# Designing a minibinder for the spore protein Tlp

The target is Tlp, a small, acid-soluble spore protein from Bacillales; the sequence used may be a single domain of it. The binding site runs along its helices, where charged side chains mingle with hydrophobic ones.

Target sequence: MAEQHFPKSNNKSNSAASVQSMIENTEKNIREAEISMEFASGEELENLQEKNQRRNKELYVKKKEMQDKVEAEERKNQF

The binder has 71 residues and meets this site with two helices.

Starting design: MSEKEELLSVIESMIKFLKKDLKFYEELLKKKSSSRRSFRYAERIAKIEAEIKSLEPLKERLQRIIDDENS

Here is the predicted structure of the unmutated complex.
């Protein structure tokens, strides 16, 4: 397998505007699912909760990426 | 816009949307939902508050770097 080749994603995922749009859309999806959960039960409720857990993990990963980038910038500016 | 200014913009957006989420869950809590839903909302609020607390210093650290470069 060509695991050493990093497939180039679309440029949209790398720009600040693209990341802001992803965050905004993910947050909207979380809120819409939360509203839907008020009317859901059983398997539907579990599915909505699971989707929101995945969405929250996506946001957490992005937060960690931002933390890593700031730390990298801090190291550059120590001299 | 520099790479650092773009990063700052993303962090500010994250904080902005977390504050929107905080308000959303606080309003859901006011509706006197079932006990199970109220626990979920309170748990989310606590997590959101913790995330804002971690991101605001991160924003300030990056802002300081940018300010130093522009001076």
């Amino acid at each position: 397998m060509a695991e050493q080749h990093f497939p180039k994603s679309n440029n949209k995922s790398n720009s600040a505007a693209s990341v802001q749009s992803m965050i905004e859309n993910t947050e909207k999806n979380i809120r819409e699912a939360e509203i839907s959960m008020e009317f859901a039960s059983g398997e539907e409720l579990e599915n909505l909760q699971e989707k929101n857990q995945r969405r929250n993990k996506e946001l957490y990963v992005k937060k960690k990426e931002m933390q890593d980038k700031v730390e990298a910038e801090e190291r550059k500016n120590q001299f | 816009m520099s790479e650092k200014e773009e990063l700052l913009s993303v962090i500010e957006s994250m904080i902005k949307f977390l504050k929107k989420d905080l308000k959303f869950y606080e309003e859901l809590l006011k509706k006197k939902s079932s006990s199970r839903r109220s626990f979920r909302y309170a748990e989310r609020i606590a997590k959101i508050e913790a995330e804002i607390k971690s991101l605001e210093p991160l924003k300030e650290r990056l802002q300081r770097i940018i300010d130093d470069e522009n001076s």

All structures and outcomes here are computed predictions, plausible but untested by experiment. Each step mutates the parent sequence, meaning the best binder so far, and is judged against it.

## Contacts along both helices

Step 1 changes Glu6 to Arg, Glu51 to Ile, Leu55 to Lys and Arg61 to Leu. Glu6 rests on target Ala16, Glu51 grazes target Lys63, Leu55 lies against that lysine, and Arg61 forms a salt bridge with target Glu74. Would these mutations be a gain or a loss?

Prediction: A large loss. The binder can no longer be placed reliably on the target, so no new contacts point to a cause.

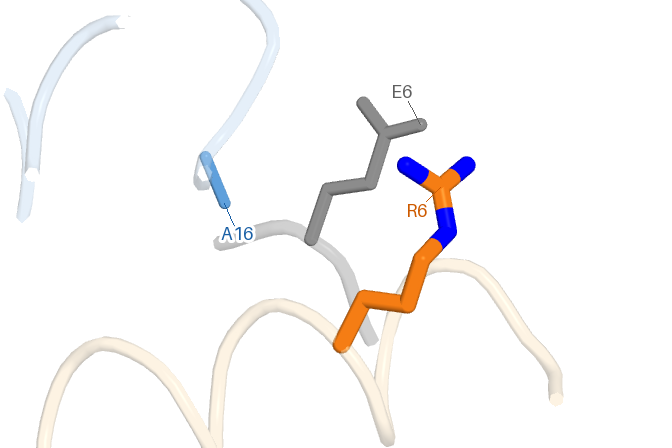
Glu6 to Arg beside target Ala16, with the old side chain gray, the new one orange and the target blue. In every panel, a dashed line is a polar contact in that particular model; a bond that most other predictions lack is treated as absent in the text.

Step 2 changes Leu7 to Tyr, Arg37 to Tyr, Ile65 to Asp and Glu69 to Thr. Leu7 touches target Met66, Lys69 and Val70, and Arg37 hydrogen-bonds to target Glu38's backbone. Ile65 meets target Glu73 and Glu74, while Glu69 brushes target Asn77. Does this set compromise binding?

Prediction: Yes, severely. The binder shifts, Tyr37 meets target Met37, and Asp65 keeps only a faint contact with target Asn77. Extra bulk at binder position 7 or an acid near the target's glutamates could contribute.

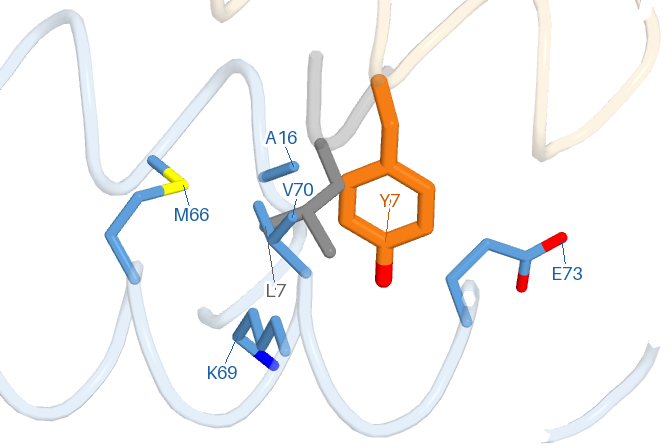
Leu7 to Tyr among target Ala16, Met66, Lys69, Val70 and Glu73.

## The charged middle of the site

Step 3 changes Asp21 to Glu. The aspartate pairs with target Arg31 but sits near the like charge of target Glu27. Would the mutant bind any differently?

Prediction: Yes, more strongly, and Glu21 joins the parent sequence. The salt bridge survives without the close approach to target Glu27, so the longer side chain probably eases repulsion.

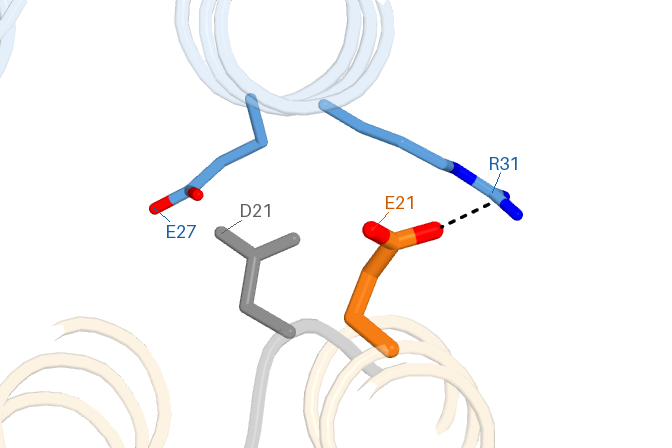
Asp21 to Glu with target Glu27 and Arg31.

Step 4 changes Lys47, which only skims target Asn56, to Gln. Is that a gain or a loss?

Prediction: Neither, so Lys47 stays. Glutamine makes the same marginal contact, which probably matters little.

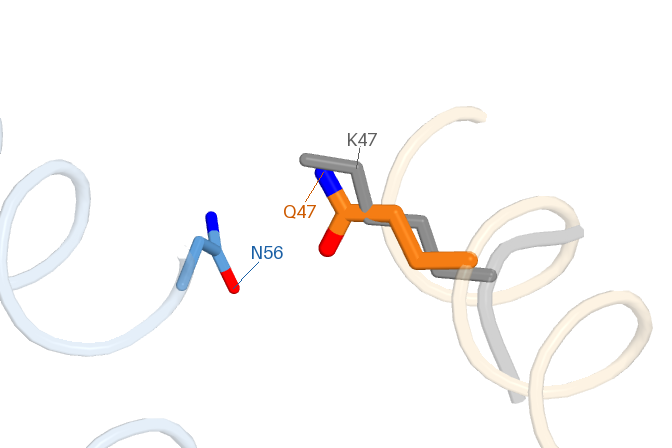
Lys47 to Gln near target Asn56.

## The face of the first helix

Step 5 changes Val10 to Gly, Phe17 to Lys, Glu21 to Asp and Pro57 to Gly. Val10 touches target Ala16 and Gln20, Phe17 covers target Glu24, Glu27 and Lys28, and Glu21 pairs with target Arg31. Pro57 has no lasting contact. Does binding suffer?

Prediction: Yes, greatly. Gly10 hardly reaches the target, Lys17 pairs with target Glu24, and Asp21 again approaches target Glu27. Lost packing, renewed repulsion and glycine's flexibility may all contribute.

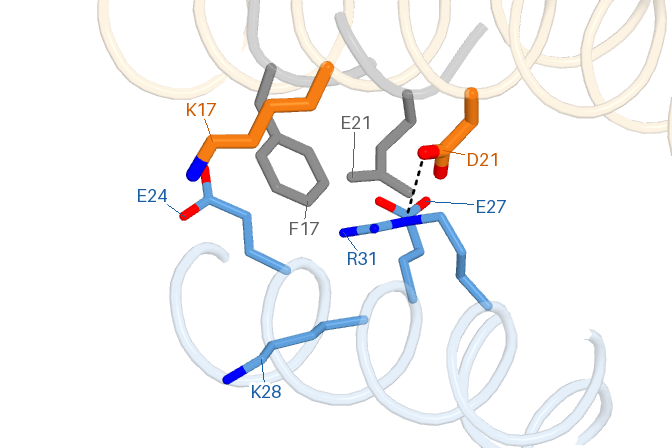
Phe17 to Lys and Glu21 to Asp with target Glu24, Glu27, Lys28 and Arg31.

Step 6 changes Met14, which lies against target Gln20, Ile23 and Met66, to Asn. Would binding differ from that of the parent sequence?

Prediction: Essentially no, and the mutation is dropped. Asn14 merely grazes target Ile23 and Met66. New contacts elsewhere, including a hydrogen bond from binder Ser35 to target Glu38, may compensate.

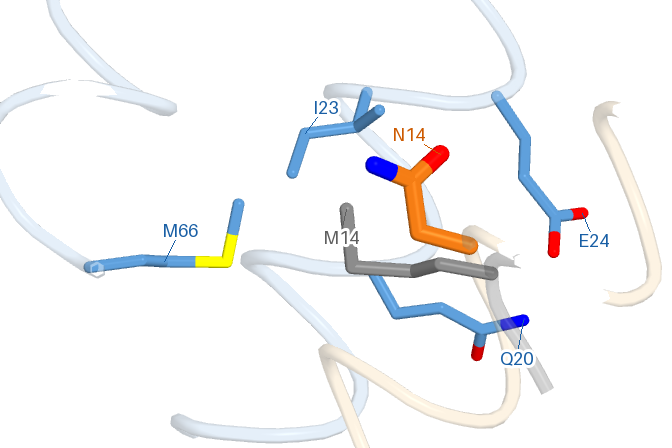
Met14 to Asn with target Gln20, Ile23, Glu24 and Met66.

Step 7 changes Leu7, now resting on target Lys69 and Val70, to Glu. Would binding gain or lose?

Prediction: It loses heavily. Glu7 forms a salt bridge with target Lys69 but leaves target Val70. The charge pair seems a poor substitute for hydrophobic packing.

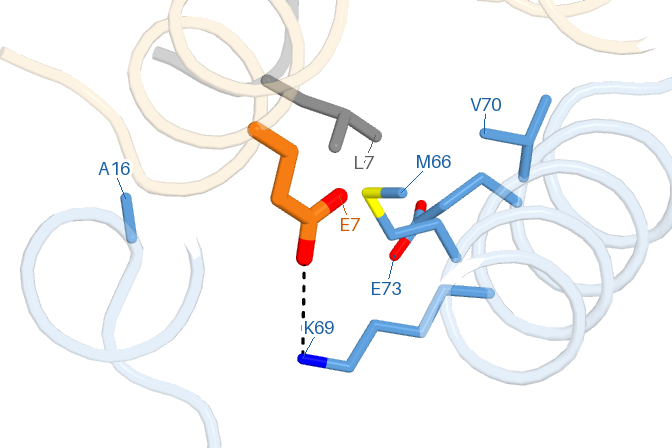
Leu7 to Glu among target Ala16, Met66, Lys69, Val70 and Glu73.

Step 8 changes Met14, still against target Gln20, Ile23 and Met66, to Leu. Does this compromise binding?

Prediction: No, it strengthens it, and Leu14 is carried forward. Leucine keeps only the contact with target Ile23, while binder Val10 gains one with target Met66. Leucine may fit better because it is less flexible than methionine and more hydrophobic than asparagine.

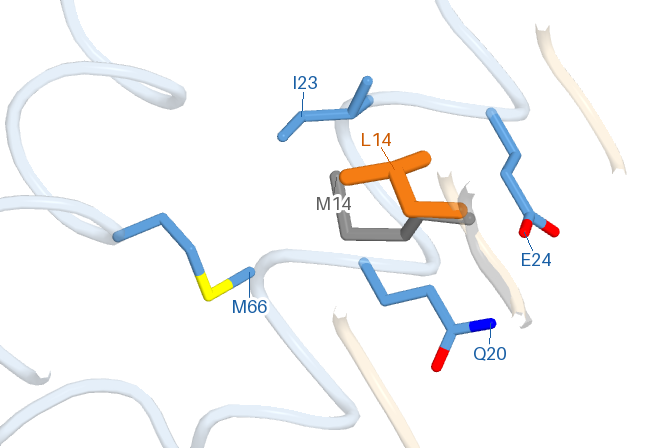
Met14 to Leu with target Gln20, Ile23, Glu24 and Met66.

Step 9 changes Tyr25, which leans on target Arg31, to Leu. Would the binder hold on any differently?

Prediction: Yes, more weakly. Leu25 scarcely reaches that arginine, suggesting that the broad aromatic ring gives it a better surface to lie on.

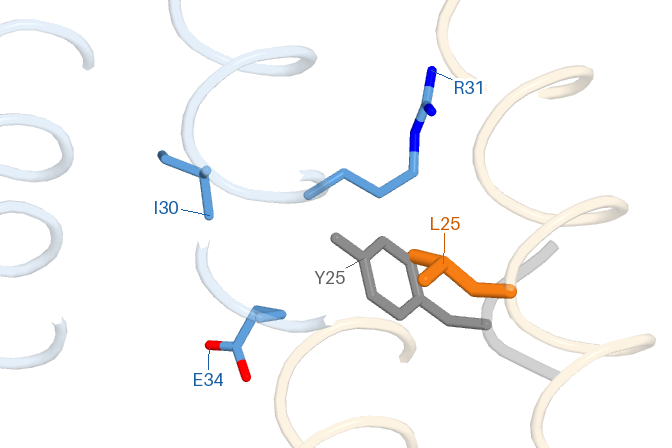
Tyr25 to Leu with target Ile30, Arg31 and Glu34.

## The face of the second helix

Step 10 changes Glu21 to Gln, Phe24 to Tyr, Arg40 to Ser and Arg61 to His. Glu21, Arg40 and Arg61 form salt bridges with target Arg31, Glu34 and Glu74, respectively, and Phe24 touches target Arg31. Is the set a gain or a loss?

Prediction: A large loss. Tyr24 keeps its contact, Gln21 and His61 make hydrogen bonds in place of salt bridges, and Ser40 nearly loses its partner. The missing charge pairs are a likely cause, though none is tested alone.

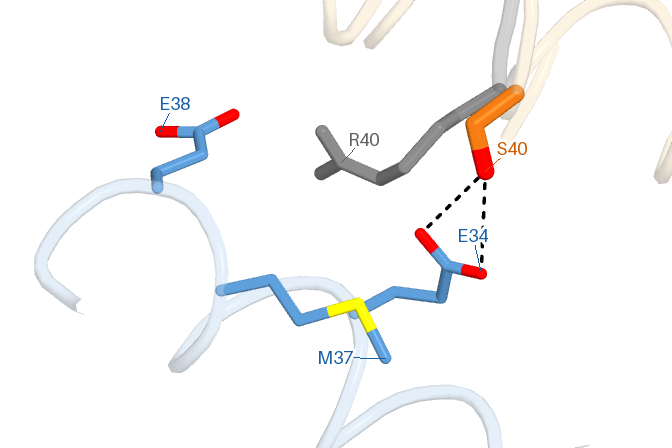
Arg40 to Ser with target Glu34, Met37 and Glu38.

Step 11 changes Leu62, which sits against target Val70 and Glu73, to Lys. Is binding compromised?

Prediction: Yes, badly. Lys62 leaves target Val70 and pairs with target Glu73, which loses its salt bridge to binder Lys4. The binder apparently gives up packing just to exchange one bridge for another.

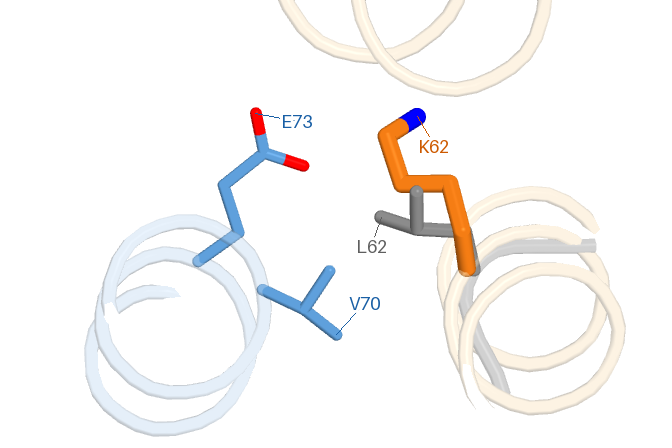
Leu62 to Lys with target Val70 and Glu73.

## The centre and its surroundings

Step 12 changes only Phe17 to Lys. The ring spans target Glu24, Glu27 and Lys28. Would binding be any different?

Prediction: Yes, far weaker. Lys17 forms a salt bridge with target Glu24 but leaves the other two, and binder Leu18 and Tyr25 also lose contacts. Charged side chains have nonpolar stems, which the ring probably covers better.

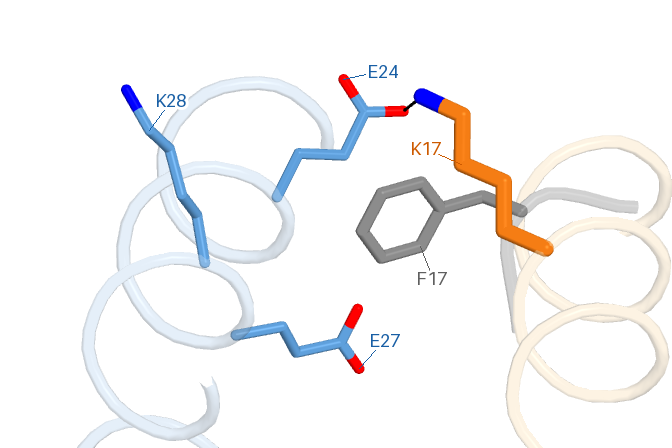
Phe17 to Lys with target Glu24, Glu27 and Lys28.

Step 13 changes Leu14 to Lys, Arg36 to Thr, Lys47 to Asn and Ile65 to Tyr. Leu14 touches target Ile23, and Ile65 meets target Glu74 and Asn77; the others make little or no contact. Would this be a gain or a loss?

Prediction: A large loss. Lys14 trades target Ile23 for Gln20, and Tyr65 reaches target Asn77 and Phe79. Placing a charge at a hydrophobic contact is one plausible cause among the four mutations.

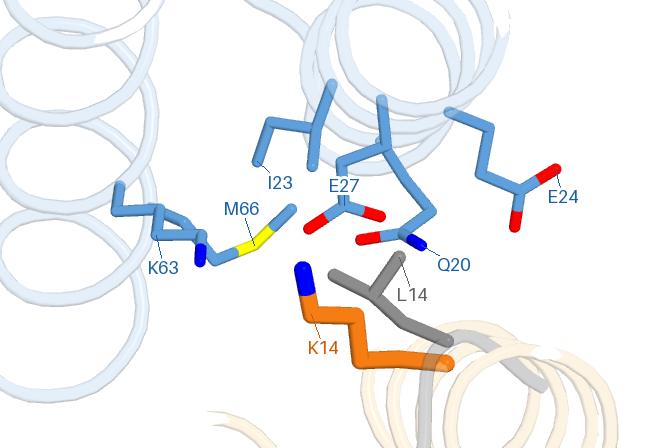
Leu14 to Lys with target Gln20, Ile23, Glu24, Glu27, Lys63 and Met66.

Step 14 changes Lys53, which has no stable target contact, to Ala. Does that harm binding?

Prediction: No, binding is intact, and the parent sequence stands. Ala53 also lacks a steady contact, which likely explains the indifference.

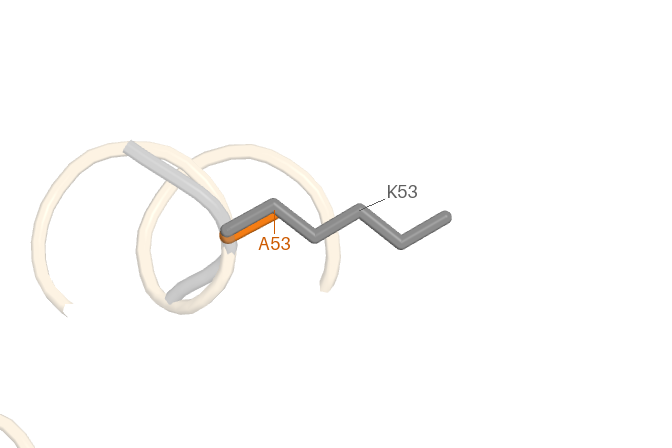
Lys53 to Ala, with no target residue near enough to draw.

Step 15 changes Val10 to Ala, Phe24 to Ile, Glu26 to Gln and Arg37 to Ala. Val10 touches target Ala16, Gln20 and Met66, Phe24 meets target Arg31, and Arg37 meets target Glu38. Glu26 has no lasting partner on the target. Would the mutant bind differently?

Prediction: Yes, more strongly, and all four are kept. Ala10 lets go of target Met66, while Ile24 and Ala37 retain their partners. Binder Leu7, Glu21 and Leu28 gain packing against target Ala16, Arg31 and Ile35, respectively. Smaller side chains may let the helices settle closer, but no single mutation can be credited.

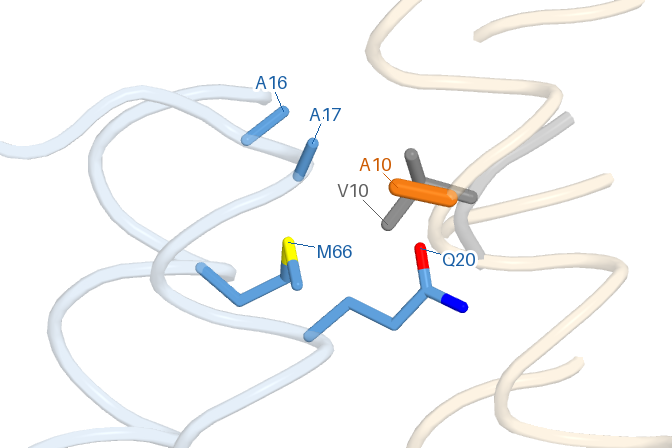
Val10 to Ala with target Ala16, Ala17, Gln20 and Met66.

## The acidic patch around target Glu73

Step 16 changes Lys4, which lies along target Glu73, to Ser. Is this a gain or a loss?

Prediction: Neither, so Lys4 remains. Ser4 hydrogen-bonds to the same glutamate, apparently an even trade.

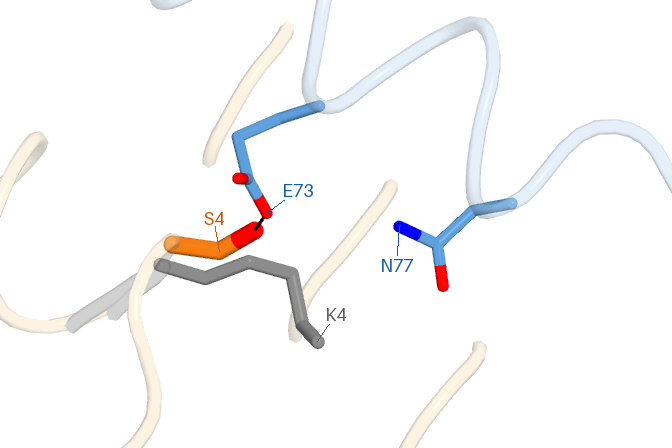
Lys4 to Ser with target Glu73 and Asn77.

Step 17 changes Ile65, resting on target Glu74 and Asn77, to Val. Does this compromise binding?

Prediction: No, binding is about the same, and Ile65 stays. Valine keeps both contacts, so the extra carbon seems dispensable.

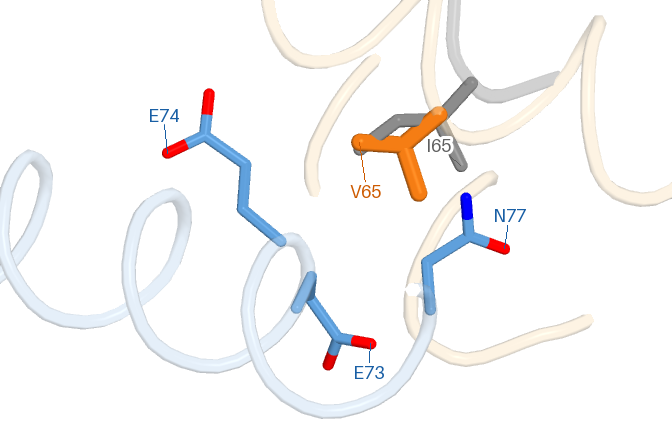
Ile65 to Val with target Glu73, Glu74 and Asn77.

## The whole interface

The best design comes from step 15 and is predicted to bind far better than the start. It carries Val10 to Ala, Met14 to Leu, Asp21 to Glu, Phe24 to Ile, Glu26 to Gln and Arg37 to Ala.

Final design: MSEKEELLSAIESLIKFLKKELKIYQELLKKKSSSRASFRYAERIAKIEAEIKSLEPLKERLQRIIDDENS

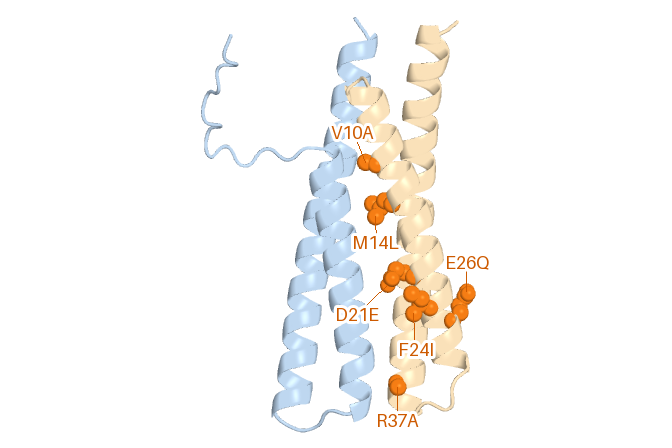
The final complex, with the target pale blue, the binder pale orange and side chains that differ from the start as orange spheres.

The predictions favor hydrophobic packing, even on this highly charged target. They favor leucines at binder positions 7 and 62 against target Val70, and at 14 against target Ile23. Aromatic rings suit binder position 17, across target Glu24, Glu27 and Lys28, and position 25, beside target Arg31.

Among charges, they favor binder Glu21, which reaches target Arg31 while avoiding target Glu27. Combined mutations suggest, less firmly, keeping binder Arg40 and Arg61 opposite target Glu34 and Glu74, and using Ala10, Ile24, Gln26 and Ala37 together. Binder positions 4, 47 and 53 tolerate the single substitutions tried, and 65 accepts isoleucine or valine.

Above all, the predictions favor leaving the hydrophobic contacts uncharged: at binder positions 7, 17 and 62, a charged replacement forms a salt bridge, yet modelled binding falls sharply.